A tyrosine stands out among the mostly small side chains on one face of this copper-binding protein from Achromobacter. The strands around it, rich in alanine, serine and threonine, formed the site for a 63-residue minibinder.

The target sequence: MKNQKSVFTPVARLAMAGLLAGTLAMPLAASARVVGAALTTATGKVTAVDQASRTITLQGENGNTVEIMAGPNVRNFQQIKPGDTLTLDYYESVAVAVRPAGSGAPEVVTETSSTRSPKGAMPAGAAGRQTTITAEIWHINKSANLVTLKGPQGGMRTIQVQDPALQARLQQLKEGDLVDFTITQAVAAAVRK

The starting binder: QFYFNKKPKGKNALKQMTLFMIYMQPIQMGNEEAAEDFLKLVKEKYGEEDYKELKKIIKEEFQ

Modelled complex:
């Protein structure tokens, strides 16, 4: 399951649905465009800390709980105690880019990142993940504004382009062109007493 | 991996730290479009003052 038991799963679903309804300009140079995004902030109280696993149990304002593992880049983790207040920010976006046929192949690529707080600051850290799924335009029904995409494993999905600006750009696409869907996720947390 | 060079200052320092750390994730992954979109969301969610303060921190960290 891809549930991070805070607000993250609903945001991911909203971002994917936004692709179908959003405004997308697809310049021939294939610059990526964000078509859906959300920034969510949660504040909660630390209810448990496991120093060995670097795991924090956080209870939010709604009573929801989540466990968070702090990576090695979180400085001063030893100073986090039950009763501390933790602020969690979560960003998620979906971007779409089109590339000409022959510029690559359908694939899935995942990248990760991390950042840590300055020396002497309260404990803080961040991590990011970016997944790019490349699909091939298998078929375009221009009169119905339907695009059939063939994924990296051969699966087919037909989507209807609903945004009039994207519909106009659809006329310039060709079967065999590649579409990159990039999902970017980042979380940052900081503690205060 | 990126390391903060300066400690953020002011009464919103902790918030600005988490926002900057999020900004850095798409940057580190080569996705400037997502980083700029995040700044737009900061402005929308937190307002102009927080947005401008975050941009100042970004400028200072990349000098």
């Amino acid at each position: 399951m891809k549930n991070q038991k805070s607000v993250f799963t609903p945001v991911a679903r909203l971002a994917m649905a936004g692709l179908l309804a959003g405004t997308l300009a697809m310049p021939l140079a294939a610059s990526a465009r964000v078509v859906g995004a959300a920034l969510t902030t949660a504040t909660g109280k630390v209810t448990a800390v496991d120093q060995a696993s670097r795991t924090i149990t956080l209870q939010g304002e709604n009573g929801n709980t989540v466990e968070i593992m702090a990576g090695p880049n979180v400085r001063n983790f030893q100073q986090i105690k039950p009763g501390d207040t933790l602020t969690l920010d979560y960003y998620e976006s979906v971007a779409v880019a089109v590339r000409p046929a022959g510029s690559g192949a359908p694939e899935v690529v995942t990248e990760t990142s991390s950042t840590r707080s300055p020396k002497g600051a309260m404990p803080a850290g961040a991590a990011g993940r970016q997944t790019t799924i490349t699909a091939e335009i298998w078929h375009i029904n221009k009169s119905a504004n339907l695009v059939t995409l063939k994924g990296p494993q051969g699966g087919m999905r037909t989507i209807q382009v609903q945004d009039p600006a994207l519909q106009a750009r659809l006329q310039q696409l060709k079967e065999g062109d590649l579409v990159d869907f990039t999902i970017t996720q980042a979380v940052a947390a900081a503690v205060r007493k | 991996q990126f390391y903060f060079n300066k400690k953020p200052k002011g009464k919103n320092a902790l918030k600005q730290m988490t926002l900057f750390m999020i900004y850095m994730q798409p940057i580190q992954m080569g996705n400037e479009e997502a980083a700029e979109d995040f700044l737009k969301l900061v402005k929308e969610k937190y307002g102009e003052e927080d947005y401008k303060e975050l941009k100042k921190i970004i400028k200072e960290e990349f000098q």

Every structure here was computed, and every verdict on binding came from a prediction rather than a measurement. The binder laid two helices and a short strand across the site, with both helices meeting that tyrosine, Tyr91. Substitutions were always in the binder, each made on the parent, the best design up to that point.

The first design combined Lys7Arg, in a loop that grazed target Pro118, with Ile22Phe, where the first helix rested on target Asp89, Tyr91 and Ala188. Once these were introduced, the predicted interaction weakened sharply. No reliable complex emerged, possibly because a phenyl ring was too bulky for the space beside Tyr91.

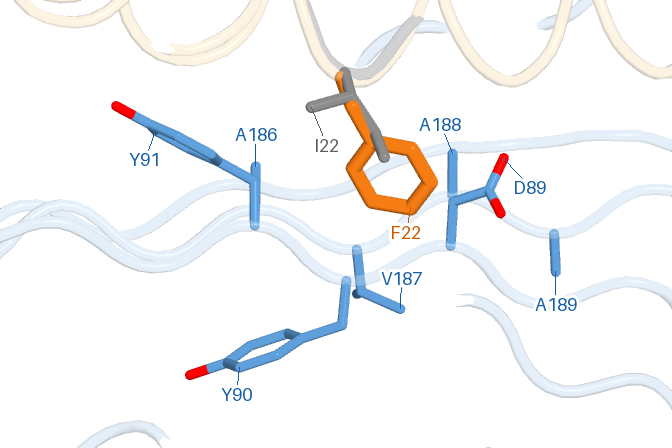
Ile22Phe overlaid on the parent's pose near Asp89, Tyr91 and Ala188, with the old side chain gray, the new one orange and target residues blue. Only one of the repeated predictions is pictured each time, with dashes for its possible hydrogen bonds; some don't hold up in repeat predictions, and the text doesn't count them.

Next came Thr18Leu and Met29Arg, both in the first helix. Thr18 hydrogen-bonded to target Asp89 and lay over Ala188 to Ala190, while Met29 spanned the strands carrying target Ser113 and Gln130. With this pair, the binder was expected to fall far short of the parent. Its placement became uncertain; leucine cannot make threonine's side-chain hydrogen bond, though either substitution could have been responsible.

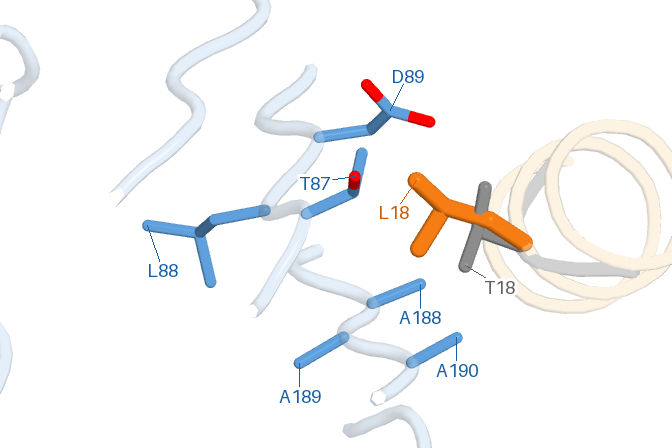
Thr18Leu overlaid on the parent's pose beside target Asp89 and Ala188 to Ala190.

Gln25Ser was paired with Lys45Leu. In the first helix, Gln25 hydrogen-bonded to target Ser113 and Thr115 and the backbone of Ser114 and Gly128; in the second, Lys45 leaned on target Leu39. Modelled binding suffered badly, with no convincing pose. Serine was probably too short to bridge those strands.

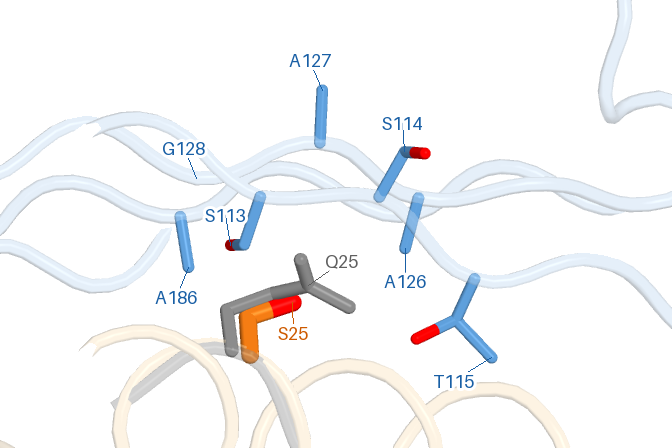
Gln25Ser overlaid on the parent's pose among target Ser113, Ser114, Thr115 and Gly128.

Ala34Glu and Phe38Tyr altered the second helix, where Ala34 met target Thr184 and bonded through its backbone to Tyr91, and Phe38 covered target Leu39 and Tyr91. For predicted binding, the pair was strongly detrimental. The binder had no dependable position, suggesting little room for added bulk or polarity around the tyrosine.

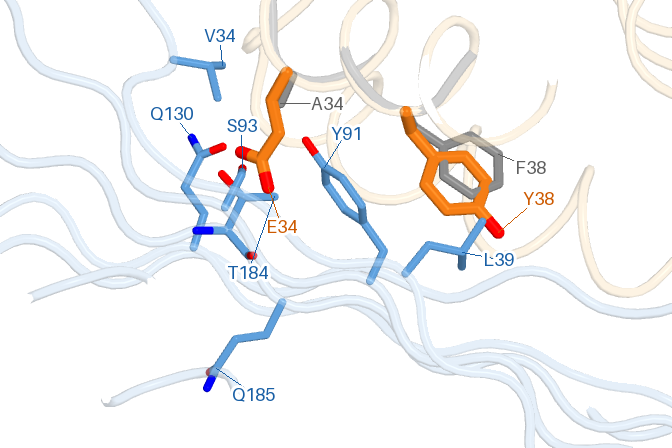
Ala34Glu and Phe38Tyr overlaid on the parent's pose around target Leu39, Tyr91 and Thr184.

Met29Tyr and Phe38Met replaced the methionine lying between target Ser113 and Gln130 and the ring against target Leu39 and Tyr91. With both in place, the computed interaction weakened greatly. No trustworthy arrangement remained to distinguish crowding at position 29 from lost aromatic packing at 38.

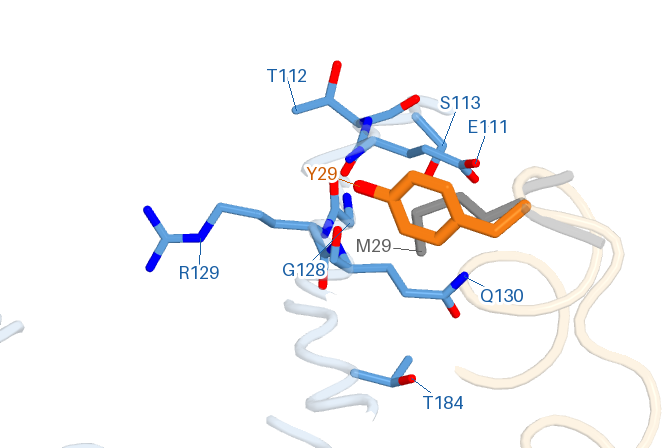
Met29Tyr overlaid on the parent's pose near target Glu111, Ser113 and Gln130.

Leu41Asn came alone, at a second-helix leucine nestled against target Ala37, Ala38, Leu39 and Tyr91. This binder was predicted to underperform the parent by a wide margin and found no settled pose. Asparagine is similar in size but polar, so the patch evidently favored a hydrophobic partner.

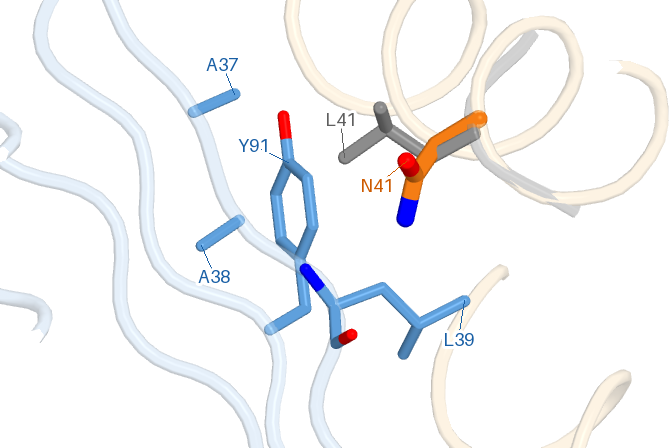
Leu41Asn overlaid on the parent's pose against target Ala37, Ala38, Leu39 and Tyr91.

The starting binder, still the parent, next received Met24Thr and Asp37Asn. Met24 in the first helix had no consistent partner, while Asp37 in the second touched target Val34 and hydrogen-bonded to Tyr91. Predicted binding improved, and this design became the parent. Thr24 formed a hydrogen bond to target Thr115, Asn37 kept the aspartate's contacts while also packing against Tyr91, and binder Glu33 reached the backbone of target Val34. The new bonds or the removal of charge beside a hydrophobic patch could explain the gain.

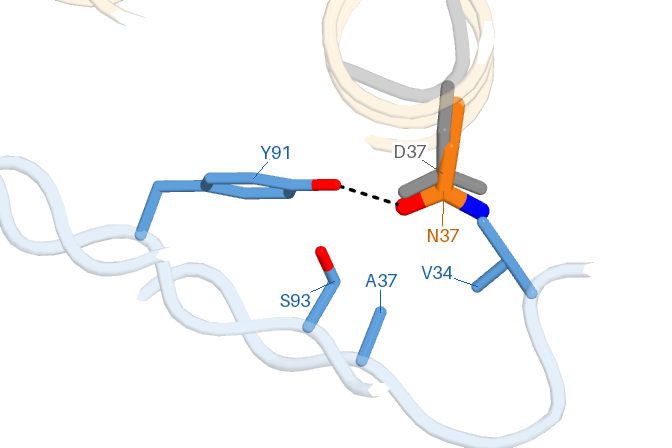
Asp37Asn beside target Val34 and Tyr91.

Phe4Leu and Gln28Arg followed. Phe4, on the binder's strand, lay against target Pro118; Gln28, in the first helix, touched target Ser113 and bonded to Thr115 and the Ser114 backbone. For computed binding the pair was roughly neutral, and the parent stayed. Leu4 made no lasting contact, and binder residues 21, 24 and 28 all let go of target Thr115, although Arg28 kept its other partners. The contacts do not explain why this cost so little.

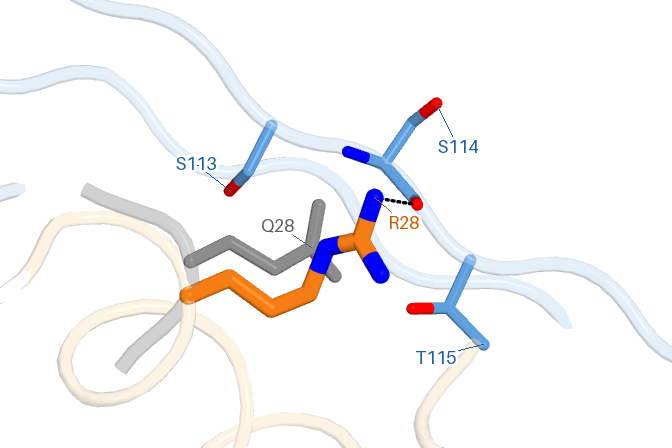
Gln28Arg alongside target Ser113, Ser114 and Thr115.

Asn31Asp came with Lys45Arg. Asn31, in the loop between the helices, hydrogen-bonded to target Gln130 and Thr184, and Lys45 now both touched target Leu39 and bonded to its backbone. Once these were made, the modelled interaction weakened severely. Asp31 held Gln130 but lost Thr184, Arg45 kept only the backbone bond, and binder Thr24 and Glu33 lost their contacts. A charge in the loop may have unsettled its neighbors, but the arginine cannot be excluded.

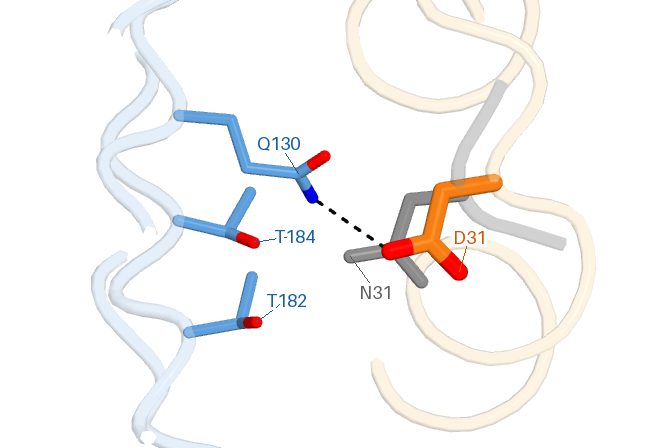
Asn31Asp near target Gln130 and Thr184.

Gln25Ile, on its own, replaced the amide linking target Ser113, Ser114 and Thr115 to Gly128. The binder was expected to underperform the parent. Isoleucine preserved the packing but made none of the hydrogen bonds; binder Gln28 gained a bond to target Ser113, and binder Met21 slipped off Ala188. Filling this space was apparently no substitute for satisfying its polar groups.

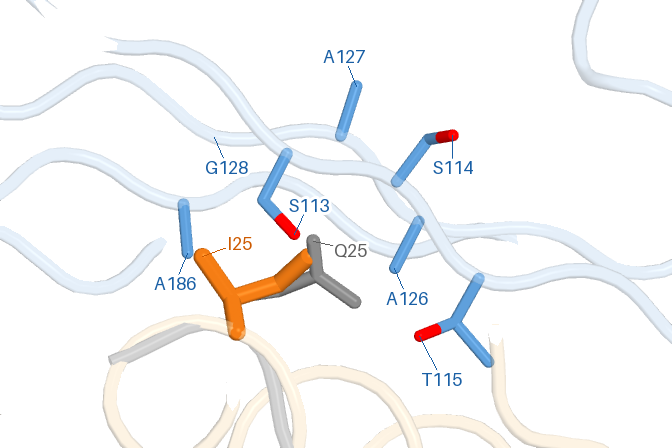
Gln25Ile among target Ser113 to Thr115 and Ala126 to Gly128.

Gln25Phe with Met29Gln changed that bridging glutamine again, along with the methionine a turn away over target Gln130. Predicted binding suffered heavily, leaving no credible complex. A ring at position 25 would forfeit the hydrogen bonds and probably crowd the strands too.

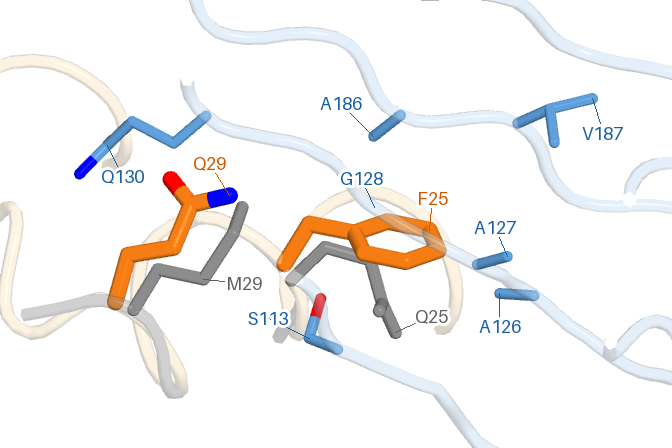
Gln25Phe and Met29Gln overlaid on the parent's pose near target Ser113, Gly128 and Gln130.

Gln1Asp and Asn31Ser changed a terminus that brushed target Arg75, Ser114 and Arg116, and the loop residue bonded to target Gln130 and Thr184. The combination was detrimental to modelled binding. Asp1 had no regular partner, Ser31 only skimmed Gln130, and binder Thr24 lost its bond, although binder Tyr3 gained contact with target Ser117. Serine probably lacked the reach of asparagine.

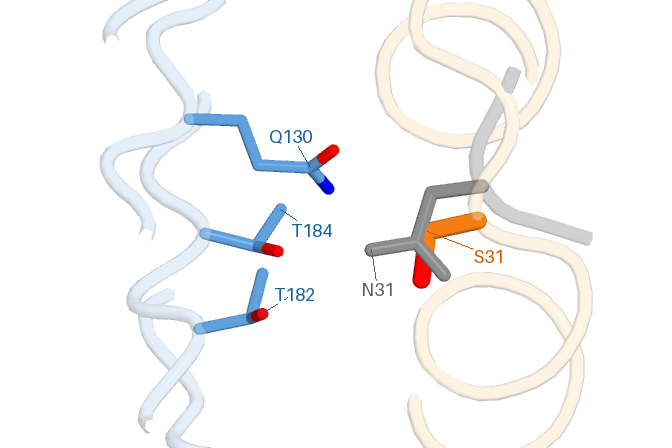
Asn31Ser near target Gln130 and Thr184.

Gln25Tyr and Tyr46Lys replaced the glutamine between target Ser113 and Gly128 and a second-helix tyrosine hydrogen-bonded to target Thr41. With them, the predicted interaction became far weaker, and the binder could not be placed reliably. That fitted a poor tolerance for rings at position 25, though losing Tyr46 may also have mattered.

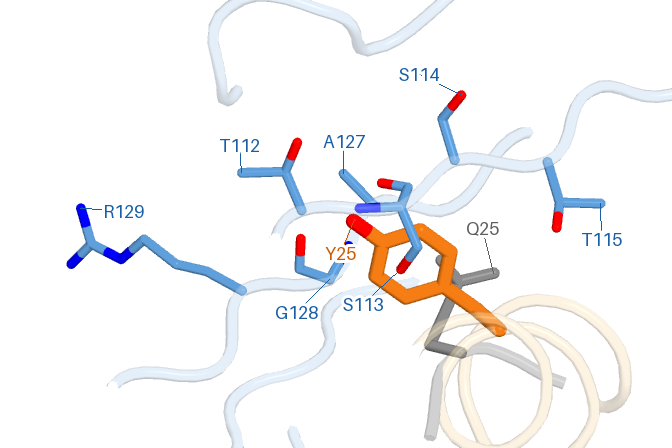
Gln25Tyr overlaid on the parent's pose near target Ser113, Thr115 and Gly128.

Gln25Phe returned at the same polar bridge, now with Asn37Asp, which restored the original charge against target Val34 and Tyr91. This binder was predicted to trail the parent badly, again without a secure pose. Both designs containing Phe25 fared alike, which cast suspicion on the ring without isolating it.

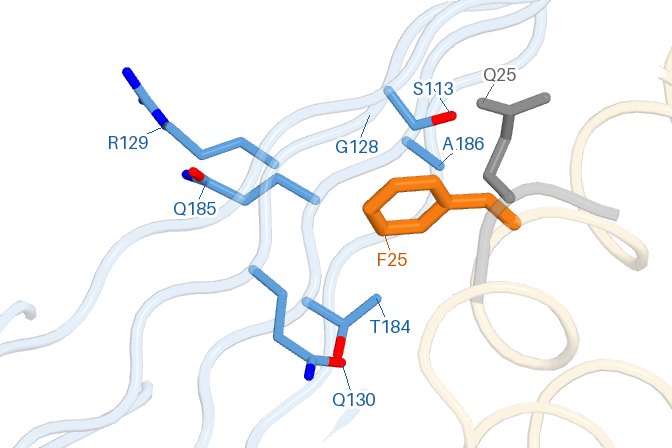
Gln25Phe near target Ser113, Gly128 and Ala186.

Glu33Leu altered a second-helix residue that touched target Arg33 and bonded to the backbone of target Val34. Computed binding improved, and Leu33 was carried forward. It gave up the bond but lay across target Ala32, Arg33 and Val34, while binder Leu14 gained contact with target Val191. Despite the arginine's charge, this edge seemed to prefer nonpolar packing.

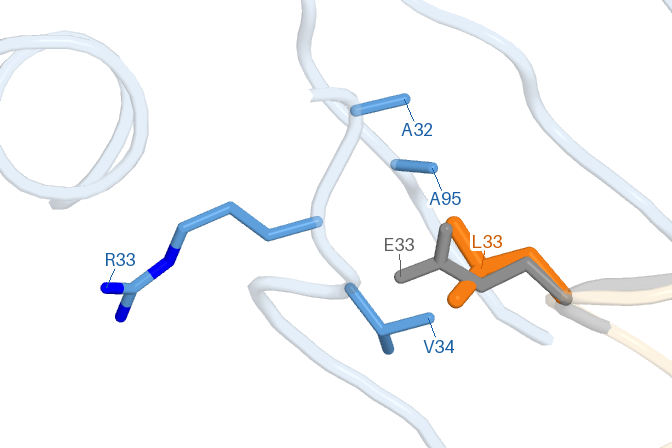
Glu33Leu against target Ala32, Arg33 and Val34.

Pro8Phe and Leu14Pro changed a loop proline with no persistent contact and a first-helix leucine touching target Thr87 and Ala190 to Arg192. For predicted binding the pair was beneficial, and both passed into the parent. Pro14 settled against target Met122 and Arg192, with Phe8 just grazing Met122. Binder Gln1 and Phe2 gained hydrogen bonds to target Ser114, the latter backbone to backbone, while binder Lys45 lost its bond to Leu39. Proline is often tolerated near the start of a helix, and better strand pairing may have supplied the gain, but neither substitution was tested alone.

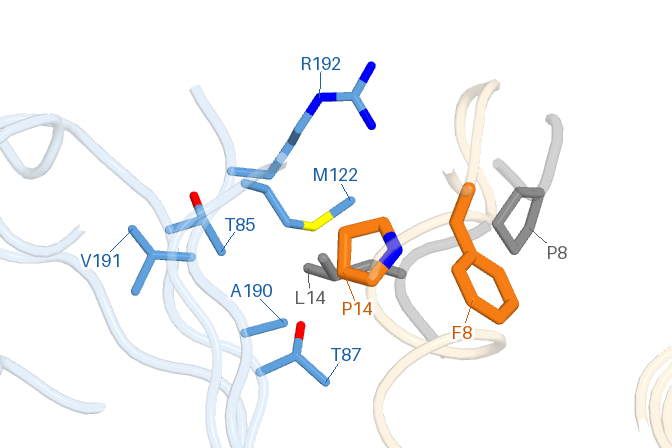
Leu14Pro and Pro8Phe with target Thr87, Met122 and Arg192.

Met29Ser shortened the side chain spread over target Glu111 to Ser113 and Gly128 to Gln130. The modelled interaction persisted essentially unaltered, and the parent was retained. Ser29 scarcely reached Glu111 and Gln130, and binder Met17 left target Ala124, but binder Gln25 added packing against Ser113 and binder Tyr46 bonded to target Asp89. The methionine's broad contact was apparently dispensable or readily compensated.

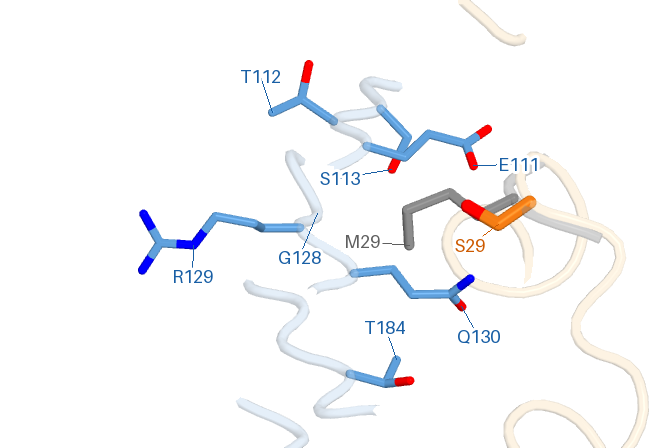
Met29Ser near target Glu111, Ser113 and Gln130.

The best design overall therefore carried Pro8Phe, Leu14Pro, Met24Thr, Glu33Leu and Asp37Asn. It had a confidently modelled interface and was predicted to bind far better than the starting binder.

Its sequence: QFYFNKKFKGKNAPKQMTLFMIYTQPIQMGNELAAENFLKLVKEKYGEEDYKELKKIIKEEFQ

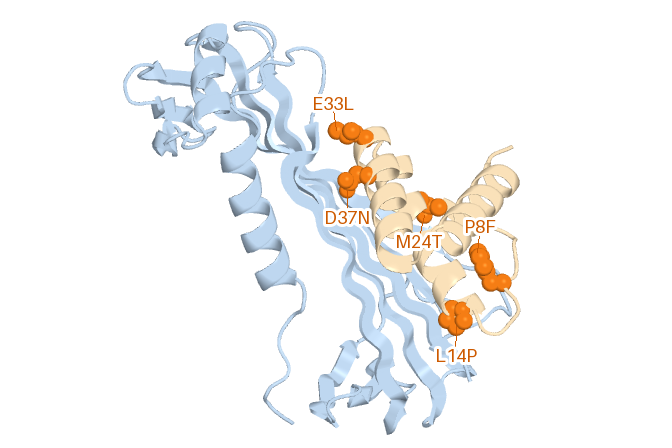
The whole final complex, with the target pale blue, the binder pale orange and side chains that differ from the start as orange spheres.

The predictions favored a binder that surrounds target Tyr91 with snug hydrophobic side chains and offers hydrogen bonds to the stretch from target Ser113 to Thr115. Single substitutions gave the clearest preferences: leucine at binder positions 41 and 33, glutamine at 25, and room for either methionine or serine at 29. Paired substitutions less directly supported binder Ile22, Ala34, Phe38 and a neutral Asn37 around the tyrosine, with Thr18 bonding to target Asp89, Thr24 to target Thr115, and Asn31 to target Gln130 and Thr184. Binder Phe8 and Pro14 were favored together, alongside added pairing of the short strand. The things to avoid were a polar residue at 41 and a hydrophobic one at 25, and probably also rings at 22 or 25, acidic side chains at 31 or 34, and serine where an amide had bridged the target's strands.